# Designing a minibinder against a Telmatospirillum DUF1566 protein

The target was a DUF1566 domain-containing protein from Telmatospirillum sp., or possibly one domain of it.

Target sequence: MTQSNLAMKRPEPVVPALGEAFGGGIVGNITPWAGGRQAIVIVADKTAGGDLGEFAWDPDYDDAPGAKSFTDGLANTDAINDGQHPAAQAARAYRGGGFDDWQLPALAEHLGLLANLCPIWTEMPAFKTGGEQAYEEAPYWTSTQSQFYQLYAWTQHFGSGLSDYWSKGNDYRVRPVRIVLI

Starting minibinder: MEIIKLIFKAAKAKSVEELKEVVDEFGEEFPDLSPEQKKKQVELMVMMYIEENGDPGLDIVVKPDGKIDIIRLD

The predicted pose of the binder on its target:
């Protein structure tokens, strides 16, 4: 957190719209944050290579005790940003827009994106099936390890809408996000 | 869209009884899901609830008819 908490903030900051190019990607969700701020969830721009392809979560199946949050993908990603966790490492290595704080989304963060951007029901034209920003109708890794089963991590399917947990050694898609508070 | 609504409704439940009502609503809204698929979604609902409210000792039961119930382990 930088020095500019509440002391320098304007009363009515400009909030970008869903689907708008912003912060090195596309605005996928806007949620309330502490202190009257908004969290702007930015998805990686698919036309700039931001749908990174498929990666394992952890081919060695070790417990990741720091990556169990349903809501905090930044913390989860920080805990598993290493060579043992290709999916999280790929997300953090992405440099879209020149930013270095891309994360593998936690499950609740992916659920918010699903609500707005699932190609089956989205109202955002670029994210509809066949659109240039469309999620594949496939499972995407989250940064959330299963709380009870260290062999598994959660995925979010952007076709069926179902959340599921699968073997960490499986290859599923990664599309990073970053979060900006305003 | 309805699944997402029910997941977040579970997170906002203020009691285990409200959580059970959300699980029942889920079962009614998505009757074509297999018992295994239903169980996984209910697991997610329970975990979202616990993150907000603490774990009062919940477990998930798949009944013989395939319906999902939540019980307290006292």

Nothing was measured at the bench: all structures and effects on binding described here are model predictions.

1. The first variant combined P35V and E51N, and its predicted binding was much stronger than that of the starting design. Both positions lay in the binder's helix 3. Position 35 made no steady contact with the target as either proline or valine. E51 had rested against the target's F70 and hydrogen-bonded to T71, whereas the shorter, uncharged N51 only grazed T71. Elsewhere, the binder's I3 reached target G161 and its I4 reached W121, while its M1 left A115. These contacts did not readily explain so large a gain, and neither substitution could be credited alone. Both were carried forward in the new parent.

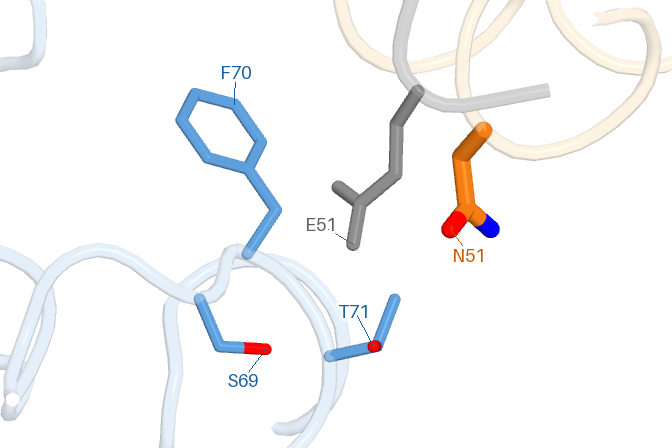
E51N beside target S69, F70 and T71, with the old side chain in gray, the new one in orange and the target's residues in blue. These views use one predicted model apiece and draw its polar contacts as dashes; the description keeps to bonds found in a majority of the models.

2. E43D, also in helix 3, was a probable impairment according to the model. The parent's E43 lay against the target's F148 and Y165 and hydrogen-bonded to Y165. Aspartate has the same charge but is one methylene shorter, and it kept only the contact with F148. Losing the tyrosine was the likely cost, and the parent stayed as it was.

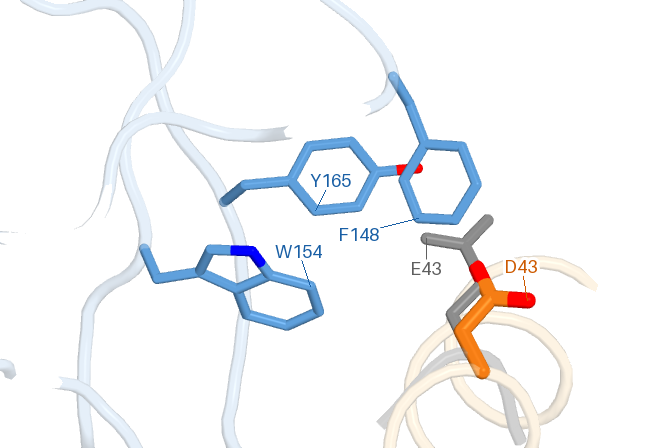
E43D with target F148, W154 and Y165.

3. The I7L substitution in helix 1 was predicted to hurt binding. Isoleucine and leucine both just brushed the target's L111. Around them, the binder's F8 lost its contact with L111, while its N51 gained one with F70. Moving the side chain's branch point may have disturbed how helix 1 sat, though the contacts gave only a weak clue. I7 was retained.

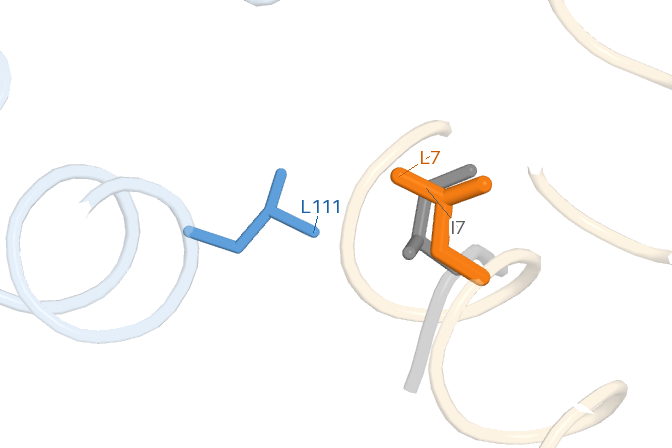
I7L next to target L111.

4. For the variant carrying I3F and I4K, the modelled association was strongly disfavored relative to the parent. In helix 1 of the parent, I3 touched the target's G161, and I4 nestled among L111, L114, A115 and W121. The variant could not be placed reliably on the target, so it had no new contacts to interpret. A charged lysine would plausibly suit that hydrophobic patch poorly, but the bulkier phenylalanine could also have contributed. Neither substitution was kept.

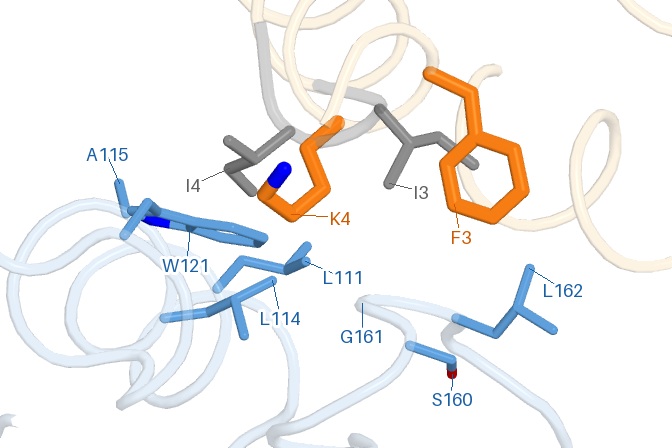
I3F and I4K with target L111, L114, A115, W121, S160, G161 and L162.

5. For M47E in helix 3, the computed result was much tighter binding. Methionine had touched only the target's F70. Glutamate kept that contact and also fitted against S146, Q147, F148 and W154, forming hydrogen bonds to the side chains of S146 and W154 and to the backbone of Q147 and F148. Tucking a charge into an interface costs it favorable interactions with water, but this site apparently offered enough hydrogen-bond donors to repay the carboxylate.

The rest of the interface shifted too. The binder's F8 gained target A108, its Q37 gained L162, and its E43 formed a hydrogen bond to Y149. Meanwhile, the binder's I3, I4 and L44 lost their respective contacts with G161, W121 and L111. M47E joined P35V and E51N in the parent.

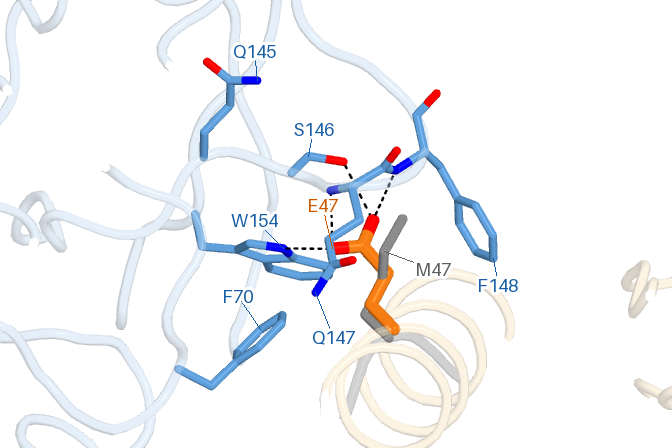
M47E with target F70, Q145, S146, Q147, F148 and W154, the old binder overlaid on the new pose.

6. When E43D was introduced into this new parent, the predicted verdict was essentially no change. D43 lost the hydrogen bond to the target's Y149, but this time it stayed against both F148 and Y165 and remained hydrogen-bonded to Y165. The binder's K39 picked up a bond to Y149, and the backbone of its E47 bonded to Q147. Comparison with variant 2 suggested that the shorter acid was acceptable as long as it could still reach Y165. With no clear gain, E43 stayed.

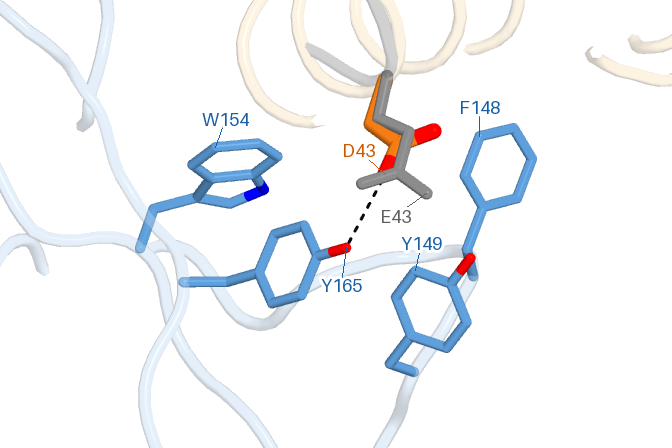
E43D among target F148, Y149, W154 and Y165.

7. The Q41N variant was predicted to bind much more weakly than the parent. From helix 3, Q41 had leaned on the target's L162 and hydrogen-bonded to the backbone of S163, both in a strand. Asparagine offered the same amide on a shorter arm and scarcely reached either residue. Since a backbone partner has little freedom to move closer, side-chain length probably mattered here. New contacts from the binder's M1 to W121 and from its E43 to Y149 did not compensate, and Q41 was kept.

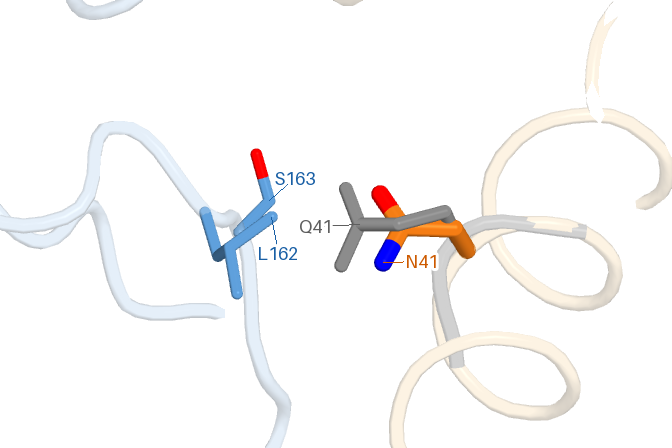
Q41N beside target L162 and S163.

8. M48W in helix 3 came out of the prediction as a probable wash. Methionine touched the target's F70, and the larger tryptophan extended to T71 and A108 as well. The binder's M1 gained W121, but its F8 lost A108. There seemed to be room for a big ring, although covering more surface brought no net benefit. The parent kept M48.

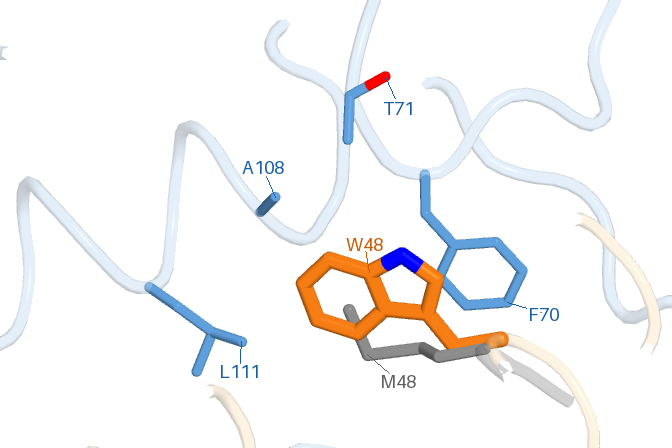
M48W with target F70, T71, A108 and L111.

9. The K39Q substitution was neutral for predicted binding. Neither lysine nor glutamine at this helix 3 position held a steady contact with the target, which probably explained why the positive charge was dispensable. The parent was unchanged.

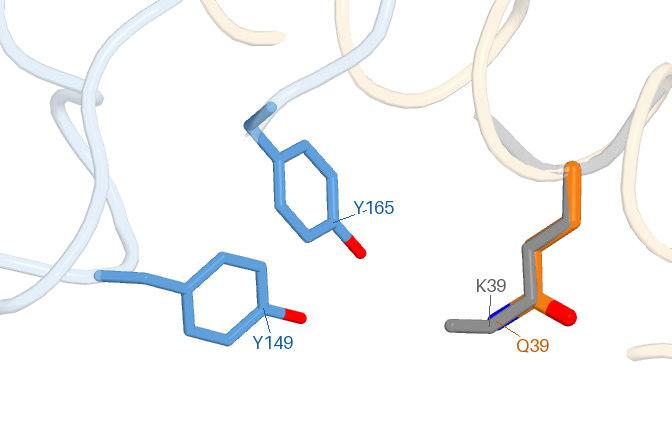
K39Q shown with target Y149 and Y165.

10. For the variant carrying K40M, the modelled association was on par with the parent. K40, in helix 3, lay along the target's D164 and Y165 and formed a salt bridge with D164. Methionine gave up the salt bridge but kept both contacts and added W154, while the binder's M1 gained W121. Either the added nonpolar contact offset the loss, or the ion pair had been worth little, as is common near solvent. K40M was not carried forward.

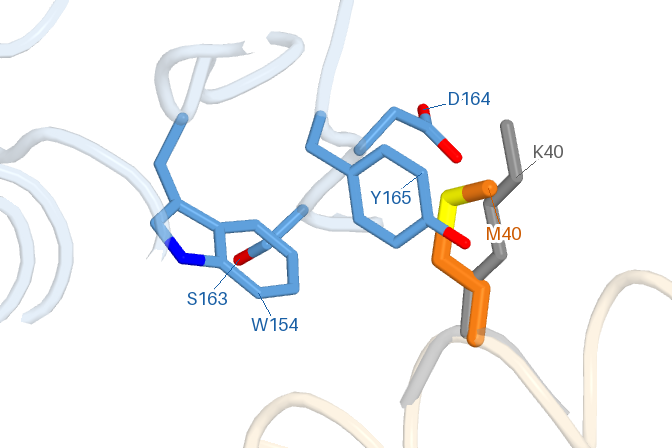
K40M with target W154, S163, D164 and Y165.

11. For L44A, the computed result was weaker binding. L44 projected from the middle of helix 3 into a hydrophobic pocket formed by the target's F70, L107 and W154. Alanine reached only W154, presumably leaving the pocket underfilled. Leucine was retained.

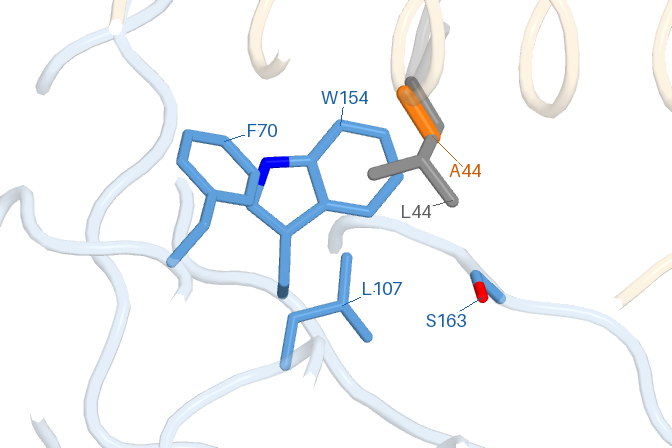
L44A with target F70, L107, W154 and S163.

12. When E43D and K63Y were introduced together, the predicted verdict was little or no change. As in variant 6, D43 kept its contacts with the target's F148 and Y165 and its hydrogen bond to Y165, while losing the bond to Y149. Position 63, in the binder's first strand, had no lasting contact with the target as lysine or tyrosine. The pair behaved much like E43D alone on this parent, and neither was adopted.

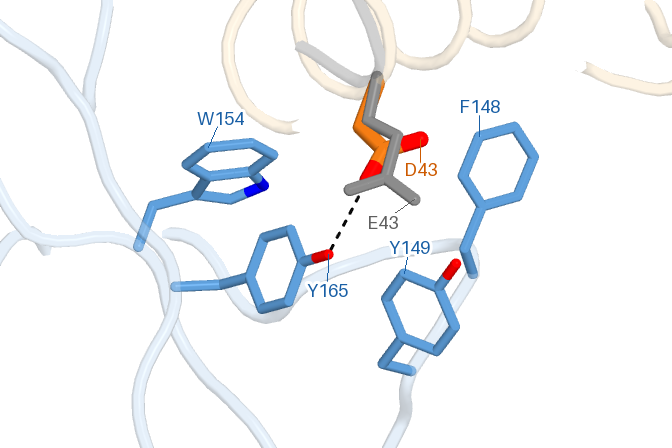
E43D shown with target F148, Y149, W154 and Y165.

13. The L44Y variant's predicted binding was far weaker than the parent's. Where leucine had fitted among the target's F70, L107 and W154, tyrosine yielded no trustworthy model of the complex. Its rigid ring and polar hydroxyl may have been too much for a pocket that suited leucine. Together with the alanine result, this suggested a narrow size preference, and L44 stayed.

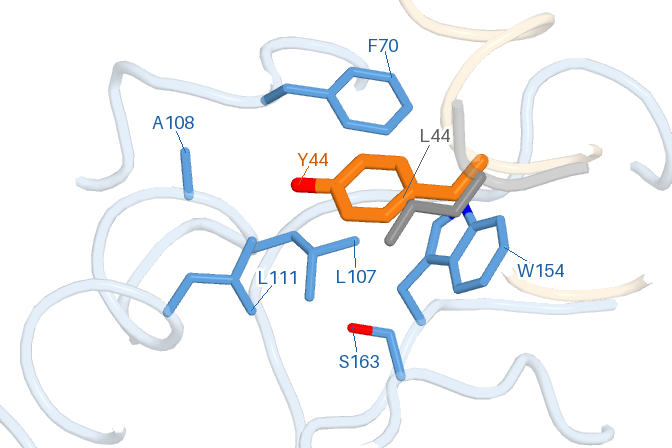
L44Y with target F70, L107, A108, L111, W154 and S163.

14. Pairing I3L with L44Y was a probable impairment in the model, and a large one. Position 3 only skimmed the target's G161 and L162 with either side chain. This time Y44 could be placed, touching leucine's partners F70, L107 and W154 along with S163. Helix 1 adjusted as well: the binder's M1 and I4 reached W121, its I7 reached L111, and its F8 left A108. The added contacts did not explain the loss, but variant 13 pointed to tyrosine as the likely cause. Both substitutions were dropped.

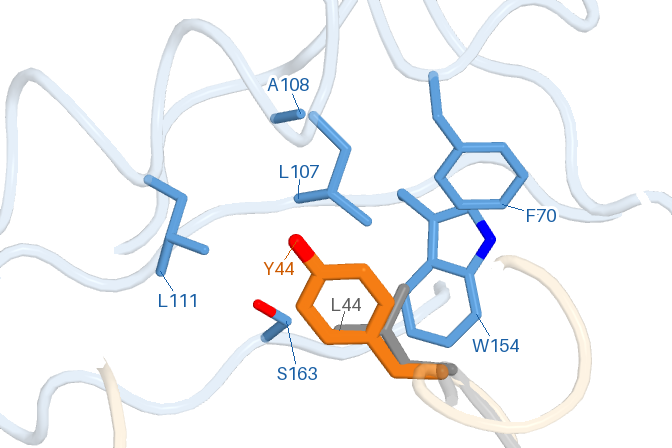
L44Y among target F70, L107, A108, L111, W154 and S163.

15. The combination of E43V and L44F was predicted to hurt binding badly. V43 touched the target's Y149, W154 and Y165, but it lost F148 and could not form glutamate's hydrogen bonds to the tyrosines. F44 kept leucine's partners and added L111 and S163. Farther away, the binder's F8 lost A108, and its L33 and Q37 both lost L162. A ring at position 44 may have pushed the binder out of place, though its effect could not be separated from that of valine. The parent was retained.

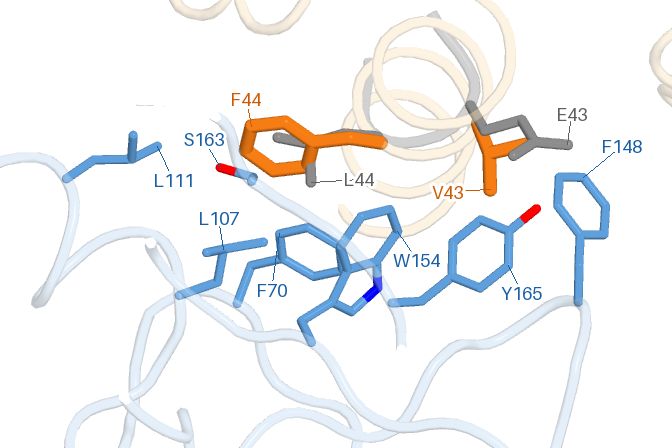
E43V and L44F with target F70, L107, L111, F148, W154, S163 and Y165.

16. For the variant carrying Q37V, early in helix 3, the modelled association was disfavored relative to the parent. Valine touched the target's L162 just as glutamine had, but the binder's nearby L33 lost its own contact with L162. Valine is β-branched and less comfortable in a helix, so it may have altered the local geometry. Q37 was kept.

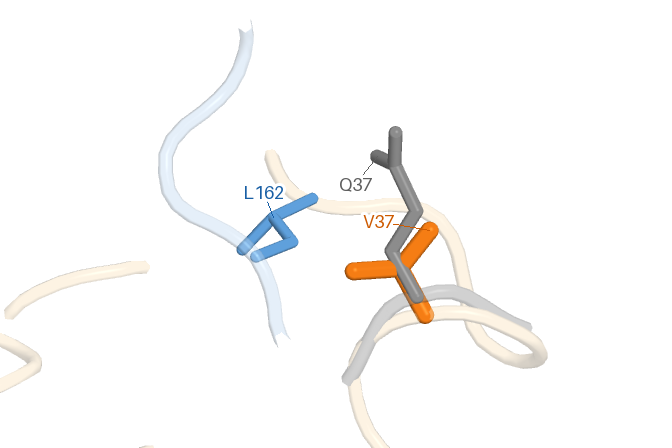
Q37V next to target L162.

17. For K40R, the computed result was essentially unaltered binding. Arginine preserved the salt bridge to the target's D164 and the contact with Y165, and it also reached W154. The binder's E43, however, lost its contact with F148 and its hydrogen bond to Y149. As with methionine, another long side chain seemed to serve about as well as lysine, and the parent kept K40.

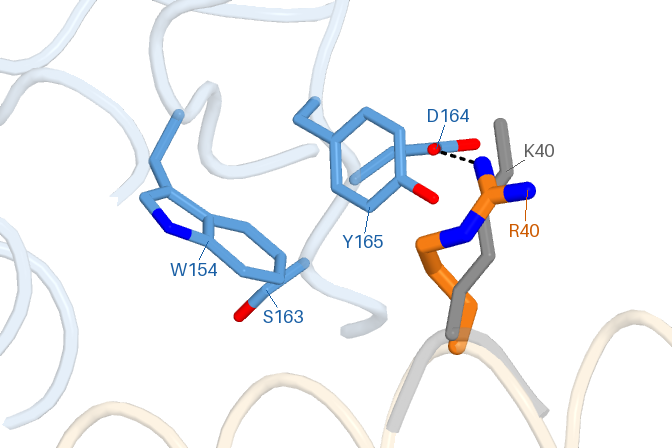
K40R with target W154, S163, D164 and Y165.

The best design overall was variant 5, carrying P35V, M47E and E51N. It was predicted to bind far better than the starting design, and its interface was modelled with confidence.

Final sequence: MEIIKLIFKAAKAKSVEELKEVVDEFGEEFPDLSVEQKKKQVELMVEMYINENGDPGLDIVVKPDGKIDIIRLD

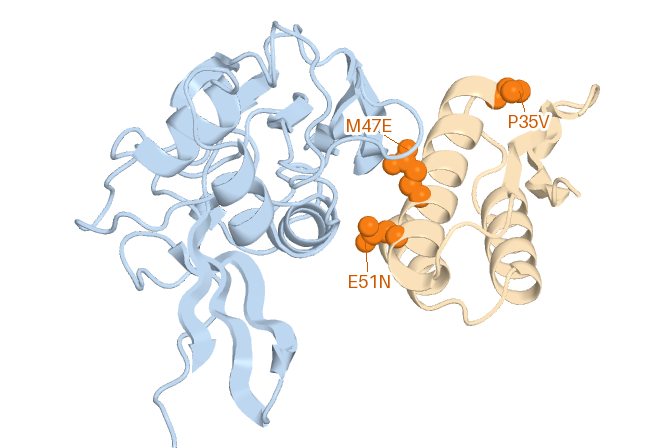
The whole final complex, with the target in pale blue, the binder in pale orange and the side chains that differ from the start as orange spheres.

Against this target, the predictions favored a binder that used helix 3 to match each site closely in size and polarity. Position 47 wanted a glutamate to hydrogen-bond with the target's S146–F148 loop and W154. Position 44 favored leucine in the pocket of F70, L107 and W154, and position 41 favored glutamine's reach to the S163 backbone. At position 43, either acid served provided it reached Y165.

Around that core, the binder's I4 and F8 covered the helical patch of target A108, L111, L114 and A115. Its L33 and Q37 met L162, and its V46 and I50 met F148. In the final model, the binder's N51 touched F70 and Q147 and hydrogen-bonded to the K68 backbone, though its benefit was never separated from that of P35V. Positions 39, 40, 48 and 63 tolerated the substitutions tried.

The predictions argued against shortening Q41, shrinking L44 or giving it an aromatic ring, and making the I7L or Q37V swaps. A charge at position 4 also looked risky, although it was tested only alongside I3F. Extra contacts alone were a poor guide, and the clearest gain from a single substitution came from giving a polar side chain well-placed hydrogen-bond partners.